The target is a GIY-YIG nuclease family protein from Lactobacillaceae: MPTFDLKEPIIYKTDYNVETAGQLDNKIREKYVQDQEKRMLLTEYPTVYVINDPIDKKESQYTVYVGETNDIQRRTLQHLDADPKKRDDFFNFKNSKNVSMYVIGHEHFNKSMTLDIENRLMQYLSSVPAVKHLNNRRHNDQNKYYDSTEFDALFDQIWKKLGRNNKRLFPAL

The starting binder is a 114-residue nanobody: QVQLVETGGGLVQPGGSLRLSCTASGFTVETKSMTWYRQAPGKQRELVAVILKGDNKINYTDSVRGRFTISRDNTKNMVYLQMNSLKPEDTAVYYCNVLTEDSWGQGTQVTVSS

Here is the predicted structure of the unmutated complex.
């Protein structure tokens, strides 16, 4: 069988607060000043994101929100602007000093794939002992515009790369 | 119907100042998170400033921090962008918008040139 030749997913980690969210597109462009594809895939393309707040000082337990968007800067600002009384699925992350976000991009992402990546991330995270709180996920009724073997390979790369950043939150499974 | 009209643009010398105004109708600016964006020729639109509803938390893009000030006047239903120490790289069309809206008005041209 031919080898599945996927580029690595792009993962950008950032602090999660109003100051950083207002800079997000600029910070991404600065980091990838010589890599136009990475800038485009993170700022102008569908992405999946993971917001995480360690609940304790040892960072052994987390509140986690998984989402997807076509505009990460606006979506992050919308999360920070949300009224928790009206949008309880947008968590109020009270420990704003330690809240961070992973932004995940890939050239093969489309709306159908990002919704399924989001759902599988939530399935995996629900099995992680360190995850104390996790948002509920909406059903995906869209047709699958991707190869399921490609999806599995890409997700494994995403999870592995997330694990390089935080083994407690994204342990080997 | 939500409407936003930007005014106050013009030609200024480097180091000069301008105050942009955004007049809102069809909603109350106090109840919305308000933004200023700008777009220079050949470049993508970029966020300049945001003022969030409720607690009025403010953020600026790094290139304007310390030089620009966003504010709102709820009694006049207006949003402002005070721009000081203007540089040629601030030359752009400036847009006011509600954070949750994707449609854009005509904007107001700011040109910083000797």
């Amino acid at each position: 069988m031919p080898t599945f030749d996927l580029k690595e997913p792009i993962i950008y980690k950032t602090d999660y607060n109003v100051e950083t969210a207002g800079q997000l597109d600029n910070k991404i462009r600065e980091k990838y000043v010589q890599d136009q594809e990475k800038r485009m895939l993170l700022t102008e393309y569908p992405t999946v994101y993971v917001i995480n707040d360690p609940i304790d000082k040892k960072e052994s337990q987390y509140t986690v929100y998984v989402g997807e968007t076509n505009d990460i800067q606006r979506r992050t600002l919308q999360h920070l602007d949300a009224d928790p009384k009206k949008r309880d699925d947008f968590f109020n992350f009270k420990n704003s000093k330690n809240v961070s976000m992973y932004v995940i991009g890939h050239e093969h992402f489309n709306k159908s794939m990002t919704l399924d990546i989001e759902n599988r991330l939530m399935q995996y995270l629900s099995s992680v002992p360190a995850v104390k709180h996790l948002n509920n996920r909406r059903h995906n009724d869209q047709n699958k515009y991707y190869d399921s073997t490609e999806f599995d390979a890409l997700f494994d790369q995403i999870w592995k790369k997330l694990g390089r950043n935080n083994k407690r939150l994204f342990p080997a499974l | 119907q939500v409407q936003l009209v930007e005014t106050g643009g013009g030609l200024v010398q480097p180091g000069g100042s301008l105050r942009l105004s955004c007049t809102a109708s069809g909603f109350t600016v106090e109840t919305k998170s308000m933004t200023w964006y700008r777009q220079a020729p050949g470049k993508q639109r970029e966020l300049v400033a945001v003022i969030l509803k409720g607690d009025n938390k403010i953020n600026y893009t790094d290139s304007v921090r310390g030089r620009f000030t966003i504010s709102r006047d709820n009694t006049k239903n207006m949003v402002y962008l005070q721009m000081n120490s203007l540089k040629p790289e601030d030359t752009a069309v400036y847009y006011c918008n509600v954070l949750t809206e994707d449609s854009w008005g005509q904007g107001t041209q700011v040109t910083v040139s000797s």

The site is mostly helical. One stretch of the target contributes V18, E19, G22, Q23, N26, K27 and R29, another contributes Q73, R74, L77, Q78, L80 and D81, and loops add E44 and D83. Both chains are numbered sequentially, with no antibody numbering scheme.

Every structure and effect here comes from comparing computed models of the complex, and none is measured. Each mutant is made from the best binder so far, the working design. At first this is the starting nanobody, which cannot be placed reliably on the target.

## Mutant 1

Problem: Would you expect S33Q+K53P+V98I+L99F to destabilise the binder–target complex?

Solution: Yes, it is predicted to be less stable. The mutations span all three binding loops, CDR1 to CDR3, but neither binder has a dependable pose, so contacts cannot explain the loss. We keep the starting design.

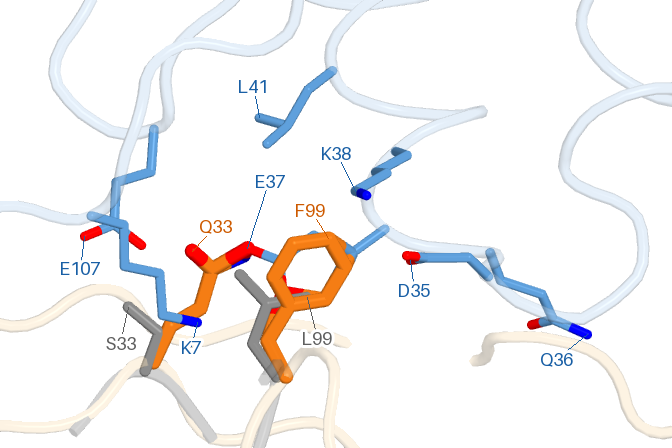
Binder mutations L99F and S33Q, with old side chains in gray and new ones in orange, and target residues including D35, Q36 and L41 in blue. Only one of the repeated predictions is pictured each time, with dashes for its possible hydrogen bonds; the text follows the consensus of the predictions, so the two can differ.

## Mutant 2

Problem: For binding, is S33E+N59F+T100N+E101Y an upgrade or a downgrade?

Solution: A predicted downgrade. CDR1 gains an acid, CDR3 loses one, and two aromatic rings appear. The pose stays uncertain, leaving the cause unknown, and we keep none of these mutations.

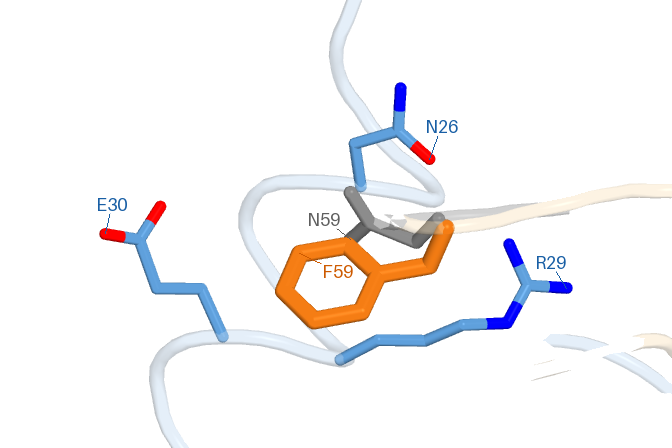
Binder mutation N59F with target residues N26, R29 and E30.

## Mutant 3

Problem: So if I introduce L52Y+K57T, does binding go down?

Solution: No, predicted binding goes up, and a credible pose emerges. In the binder's CDR2, Y52 rests against target V18 and D81, while T57 grazes V18. The ring may supply useful packing, and threonine may suit a nonpolar neighbour better than lysine does, but we cannot separate their effects. This becomes the working design.

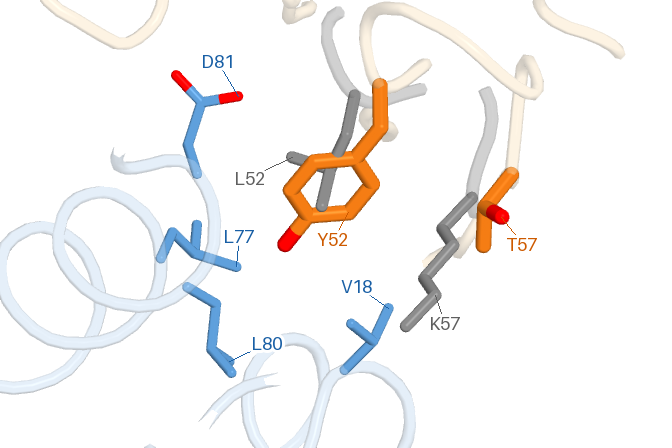
Binder mutations L52Y and K57T with target residues V18, L77, L80 and D81.

## Mutant 4

Problem: Following Y52V+K53H+N59S+N97F, how does the binder compare with the working design?

Solution: It is predicted to bind far worse, and its pose becomes uncertain. In the working design, which we keep, N59 hydrogen-bonds to the backbone of target V18 and E19, and N97 to target R74. Serine has less reach, a phenylalanine side chain cannot make such bonds, and valine at 52 offers less surface. Any of these could matter.

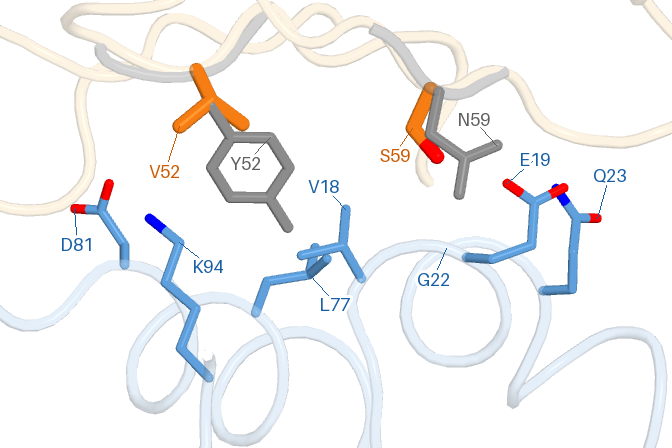
Binder mutations N59S and Y52V with target residues including V18, E19 and D81.

## Mutant 5

Problem: If we swap in T31D+K32Y+Y52L+T57K, does the binder hold on any differently?

Solution: Yes, its modelled hold is far weaker, with no reliable placement. Binder T31 and K32 have no steady contacts to lose, while the other two mutations undo mutant 3. That reversal is a plausible cause, though the CDR1 changes may contribute. The working design stands.

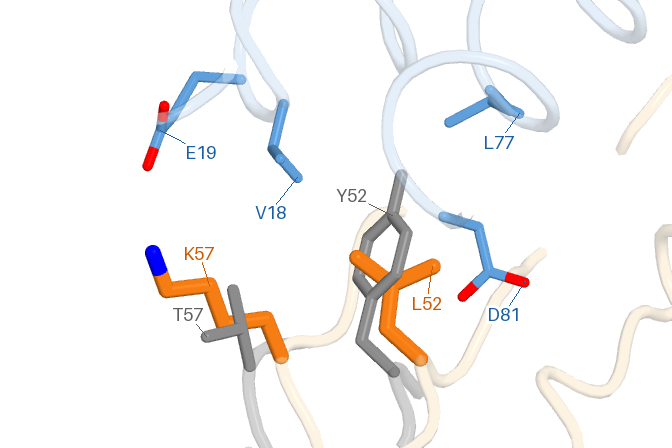
Binder mutations Y52L and T57K with target residues V18, E19, L77 and D81.

## Mutant 6

Problem: If N97Q+L99Y were the only difference from the working design, would binding remain the same?

Solution: No, it is predicted to fall sharply, and we discard the pair. Binder L99 nestles against target L77, Q78 and D81, with its backbone hydrogen-bonded to R74 and Q78. A bulky tyrosine, alongside a longer amide at 97, may disturb this CDR3 fit, although the mutant's pose is too uncertain to tell.

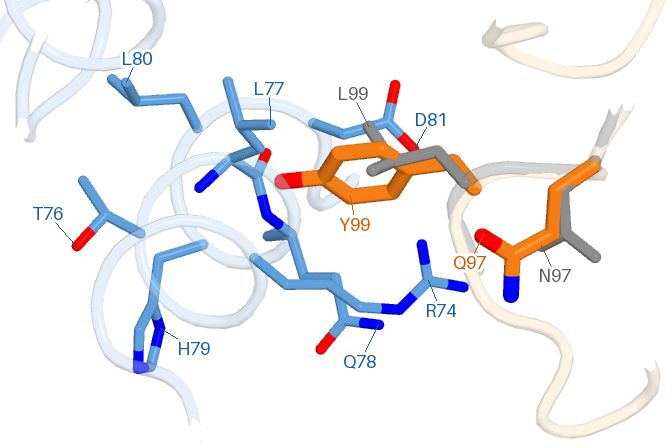
Binder mutations L99Y and N97Q with target residues including R74, L77 and Q78.

## Mutant 7

Problem: Would you expect K53Y to destabilise the complex?

Solution: Yes, the prediction is a much less stable complex with no settled pose. Binder K53 only brushes target D81, which hardly explains so large a loss. Its positive charge may be useful near that acid, and we retain it.

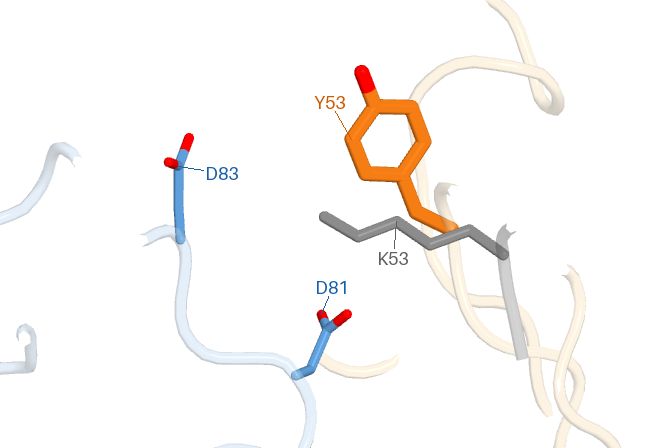
Binder mutation K53Y with target residues D81 and D83.

## Mutant 8

Problem: Is N97Y+L99Y an upgrade or a downgrade?

Solution: A large predicted downgrade, without a trustworthy pose. Two big rings replace the amide that bonds to target R74 and the leucine lying against target L77. Crowding is again a reasonable guess, and binder N97 and L99 stay.

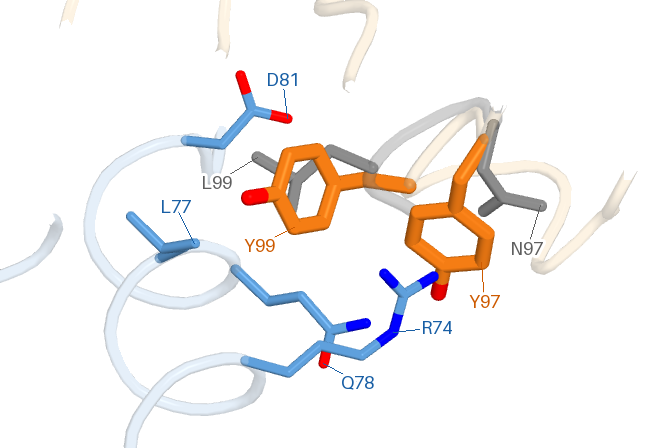
Binder mutations L99Y and N97Y with target residues R74, L77, Q78 and D81.

## Mutant 9

Problem: So if I introduce S33Y+N97W+L99Q+E101Q, does binding go down?

Solution: Yes, computed binding drops steeply and the placement becomes unreliable. Binder S33 and N97, which hydrogen-bond to target D81 and R74 respectively, both become bulky, while L99 turns polar. Binder E101 bonds to R74 through its backbone, so its side chain may matter less. Nothing carries forward.

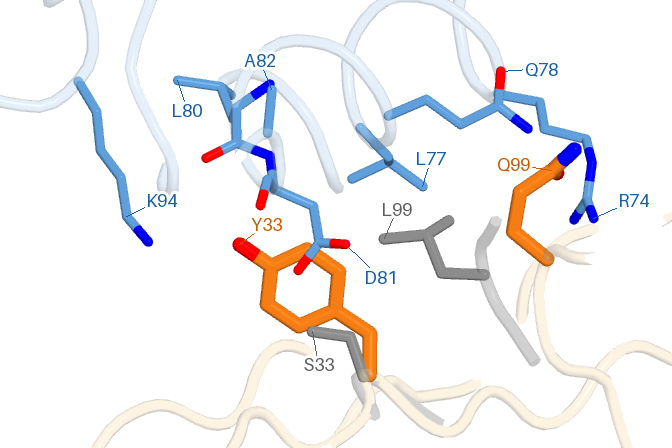
Binder mutations L99Q and S33Y with target residues including R74, L77 and D81.

## Mutant 10

Problem: Following T57P, how does the binder compare with the working design?

Solution: It is predicted to bind worse, and its pose is unclear. The light contact of binder T57 with target V18 explains little. Proline restricts the backbone and removes its NH, which might reshape CDR2. We keep threonine.

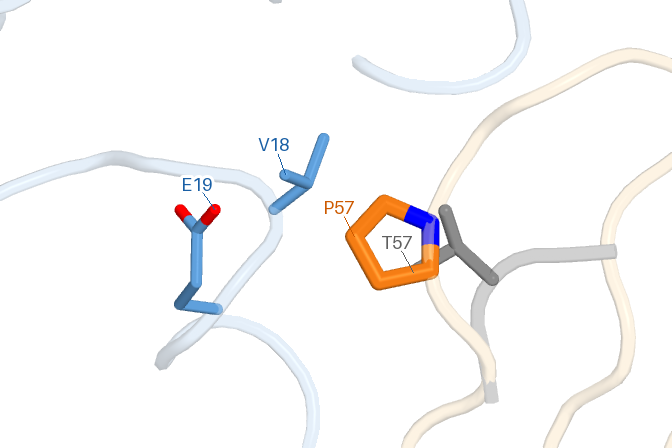
Binder mutation T57P with target residues V18 and E19.

## Mutant 11

Problem: If we swap in Y52N+T100I, does the binder hold on any differently?

Solution: Yes, it is predicted to lose much of its hold, along with a definite pose. Small, polar asparagine probably covers target V18 less well than tyrosine. Binder T100 only skims target Q78 and D81, but its mutation may share the blame. We keep neither.

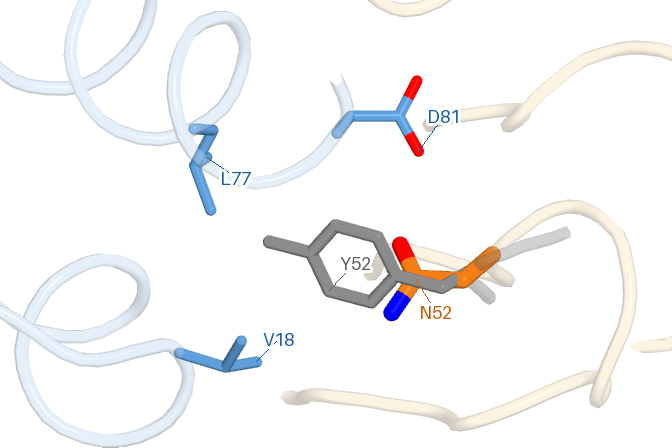
Binder mutation Y52N with target residues V18, L77 and D81.

## Mutant 12

Problem: If Y52M were the only difference, would binding remain the same?

Solution: No, it is predicted to increase. Methionine lies against target V18 and D81 just as tyrosine does. Binder K53 now settles against D81 too, while binder L47 loses its packing with target L77. A flexible, unbranched nonpolar chain may fit this spot more easily than a ring. M52 joins the working design.

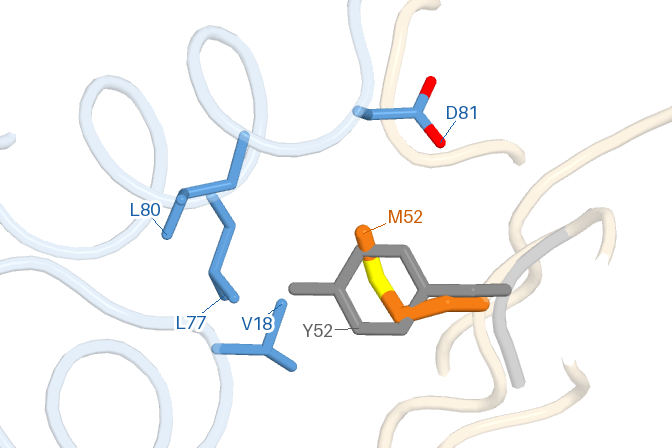
Binder mutation Y52M with target residues V18, L77, L80 and D81.

## Mutant 13

Problem: Would you expect K53Y+N97Q to destabilise the complex?

Solution: Yes, modelled stability falls. Binder residue 53 trades its salt bridge with target D81 for packing against A82, D83 and P84. Binder Q97 scarcely reaches target R74, and the hydrogen bonds to it from residue 97 and the V98 backbone disappear. New salt bridges, from binder K32 to target D83 and binder D102 to R74, apparently do not compensate. We drop the pair.

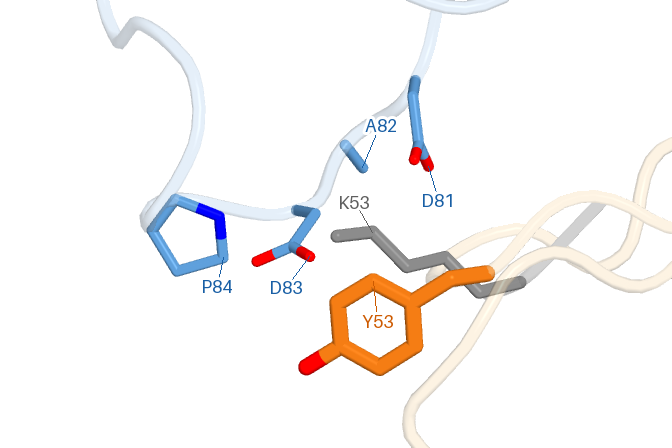
Binder mutation K53Y with target residues D81, A82, D83 and P84.

## Mutant 14

Problem: Is T31D+V50L+D55G+N59M an upgrade or a downgrade?

Solution: A predicted upgrade. Binder residue 59 gives up hydrogen bonds to target Q23 and the V18 and E19 backbone, and instead lies across V18, E19 and G22. Glycine has no side chain, which may leave room for methionine. Binder L50 lightly touches target V18 and L77, while positions 31 and 55 still make no steady contact.

Elsewhere, binder K53 exchanges its salt bridge for a hydrogen bond to the target D81 backbone. Binder D62 gains a bond to target Q23 but nears the like charge of E19, and binder T61 loses its bond to target N26. All four mutations enter the working design, with no single one creditable from this comparison.

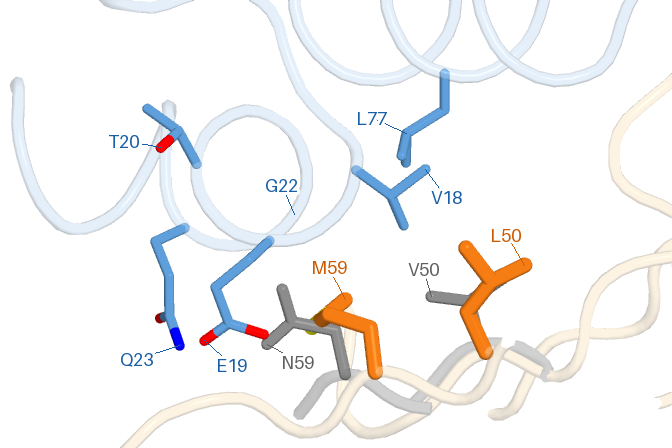
Binder mutations N59M and V50L with target residues including V18, E19, G22 and L77.

## Mutant 15

Problem: So if I introduce L50V+M52F+G55D+M59N, does binding go down?

Solution: Yes, predicted binding drops a long way. Three mutations are reversals, and F52 contacts target L77 as well as V18 and D81. Binder N59 recovers its hydrogen bonds and Y37 gains one to target R74, but binder residues 50 and 57 lose contact or packing with target V18. Poorer coverage of that valine may contribute. The working design stands.

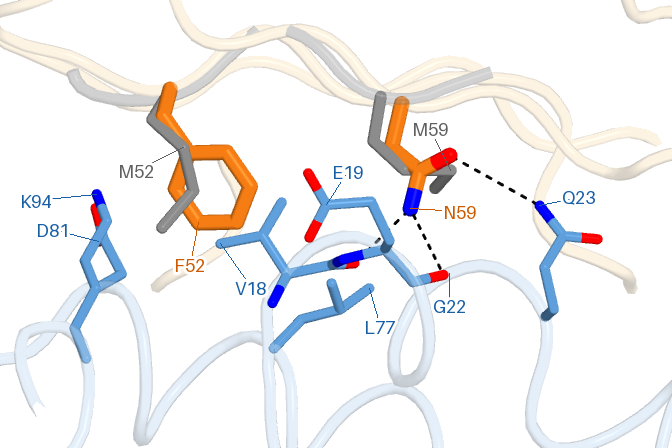
Binder mutations M59N and M52F with target residues including V18, E19, L77 and D81.

## Mutant 16

Problem: Following M59N alone, how does the binder compare with the working design?

Solution: It is predicted to bind worse. Asparagine hydrogen-bonds to target E19 and Q23, but the packing across V18, E19 and G22 goes, as does a bond from binder D62 to Q23. This isolates the benefit of M59, which we keep, and suggests that nonpolar coverage here outweighs polar bonds.

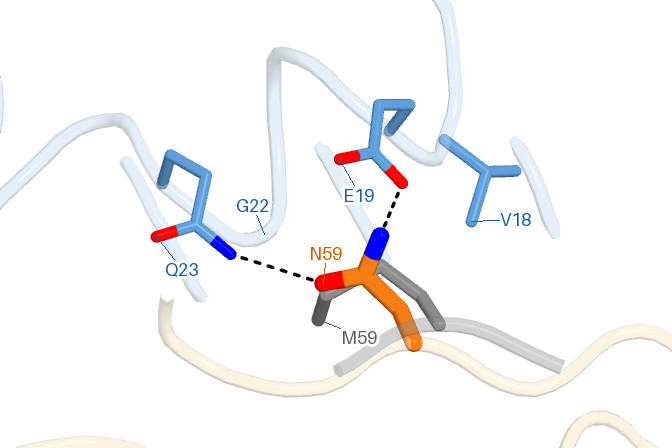
Binder mutation M59N with target residues V18, E19, G22 and Q23.

## Mutant 17

Problem: If we swap in M52E, does the binder hold on any differently?

Solution: Yes, its computed hold weakens greatly. Glutamate forms a salt bridge with target K94, but gives up the packing against V18 and sits near the acidic D81. Repulsion and lost nonpolar contact probably outweigh the bridge, so M52 stays.

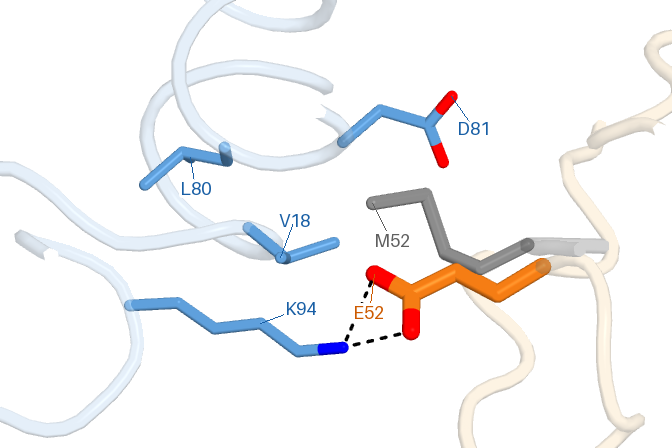
Binder mutation M52E with target residues V18, L80, D81 and K94.

## Mutant 18

Problem: If M59R were the only difference, would binding remain the same?

Solution: No, it is predicted to decrease sharply. Arginine still lies against target V18 and E19, and even forms a salt bridge with E19. However, it no longer covers G22, and binder T57 loses its packing against V18. The large charged tip may be hard to seat against this helix. We keep M59.

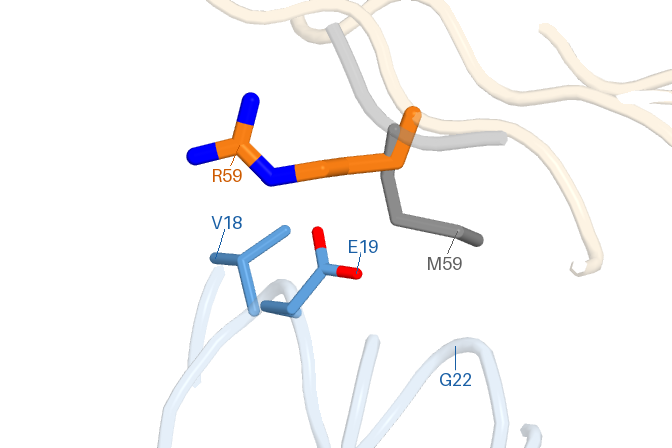
Binder mutation M59R with target residues V18, E19 and G22.

## What this target wants

The best design overall is mutant 14, which carries T31D+V50L+L52M+D55G+K57T+N59M relative to the start. It has a confidently modelled interface and is predicted to bind far better than the starting nanobody.

Its sequence is: QVQLVETGGGLVQPGGSLRLSCTASGFTVEDKSMTWYRQAPGKQRELVALIMKGGNTIMYTDSVRGRFTISRDNTKNMVYLQMNSLKPEDTAVYYCNVLTEDSWGQGTQVTVSS

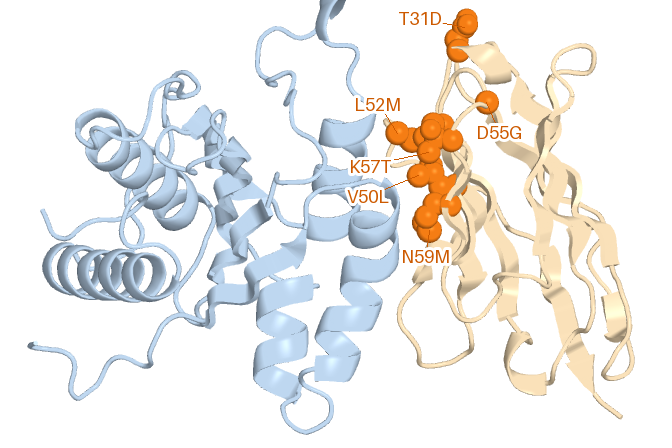
The whole final complex, with the target in pale blue, the binder in pale orange and side chains that differ from the start as orange spheres.

The predictions favor flexible, nonpolar coverage of target V18 by CDR2. Methionine does best among the residues tried at binder positions 52 and 59, reaching target D81 and G22 respectively, with T57 alongside. Single mutations support both methionines, whereas the individual value of binder D31, L50 and G55 remains unknown.

On the other helix, the predictions favor keeping binder S33 and K53 as hydrogen-bond partners for target D81, the short amide N97 for R74, and the aliphatic L99 against L77, Q78 and D81. Much of this evidence comes from combined mutations. The backbone of binder V98, L99 and E101 also bonds to target R74. The framework completes the interface, with binder Q44 meeting target E44, L47 meeting G22, Y60 and D62 bonding to Q23, and D62 and R65 forming salt bridges with K27 and E19.

The predictions argue against an acid at binder position 52, asparagine or arginine at 59, tyrosine at 53, proline at 57 and, less certainly, aromatic rings at 97 and 99. Around target V18, they prefer close nonpolar packing to an extra salt bridge or hydrogen bond gained at its expense.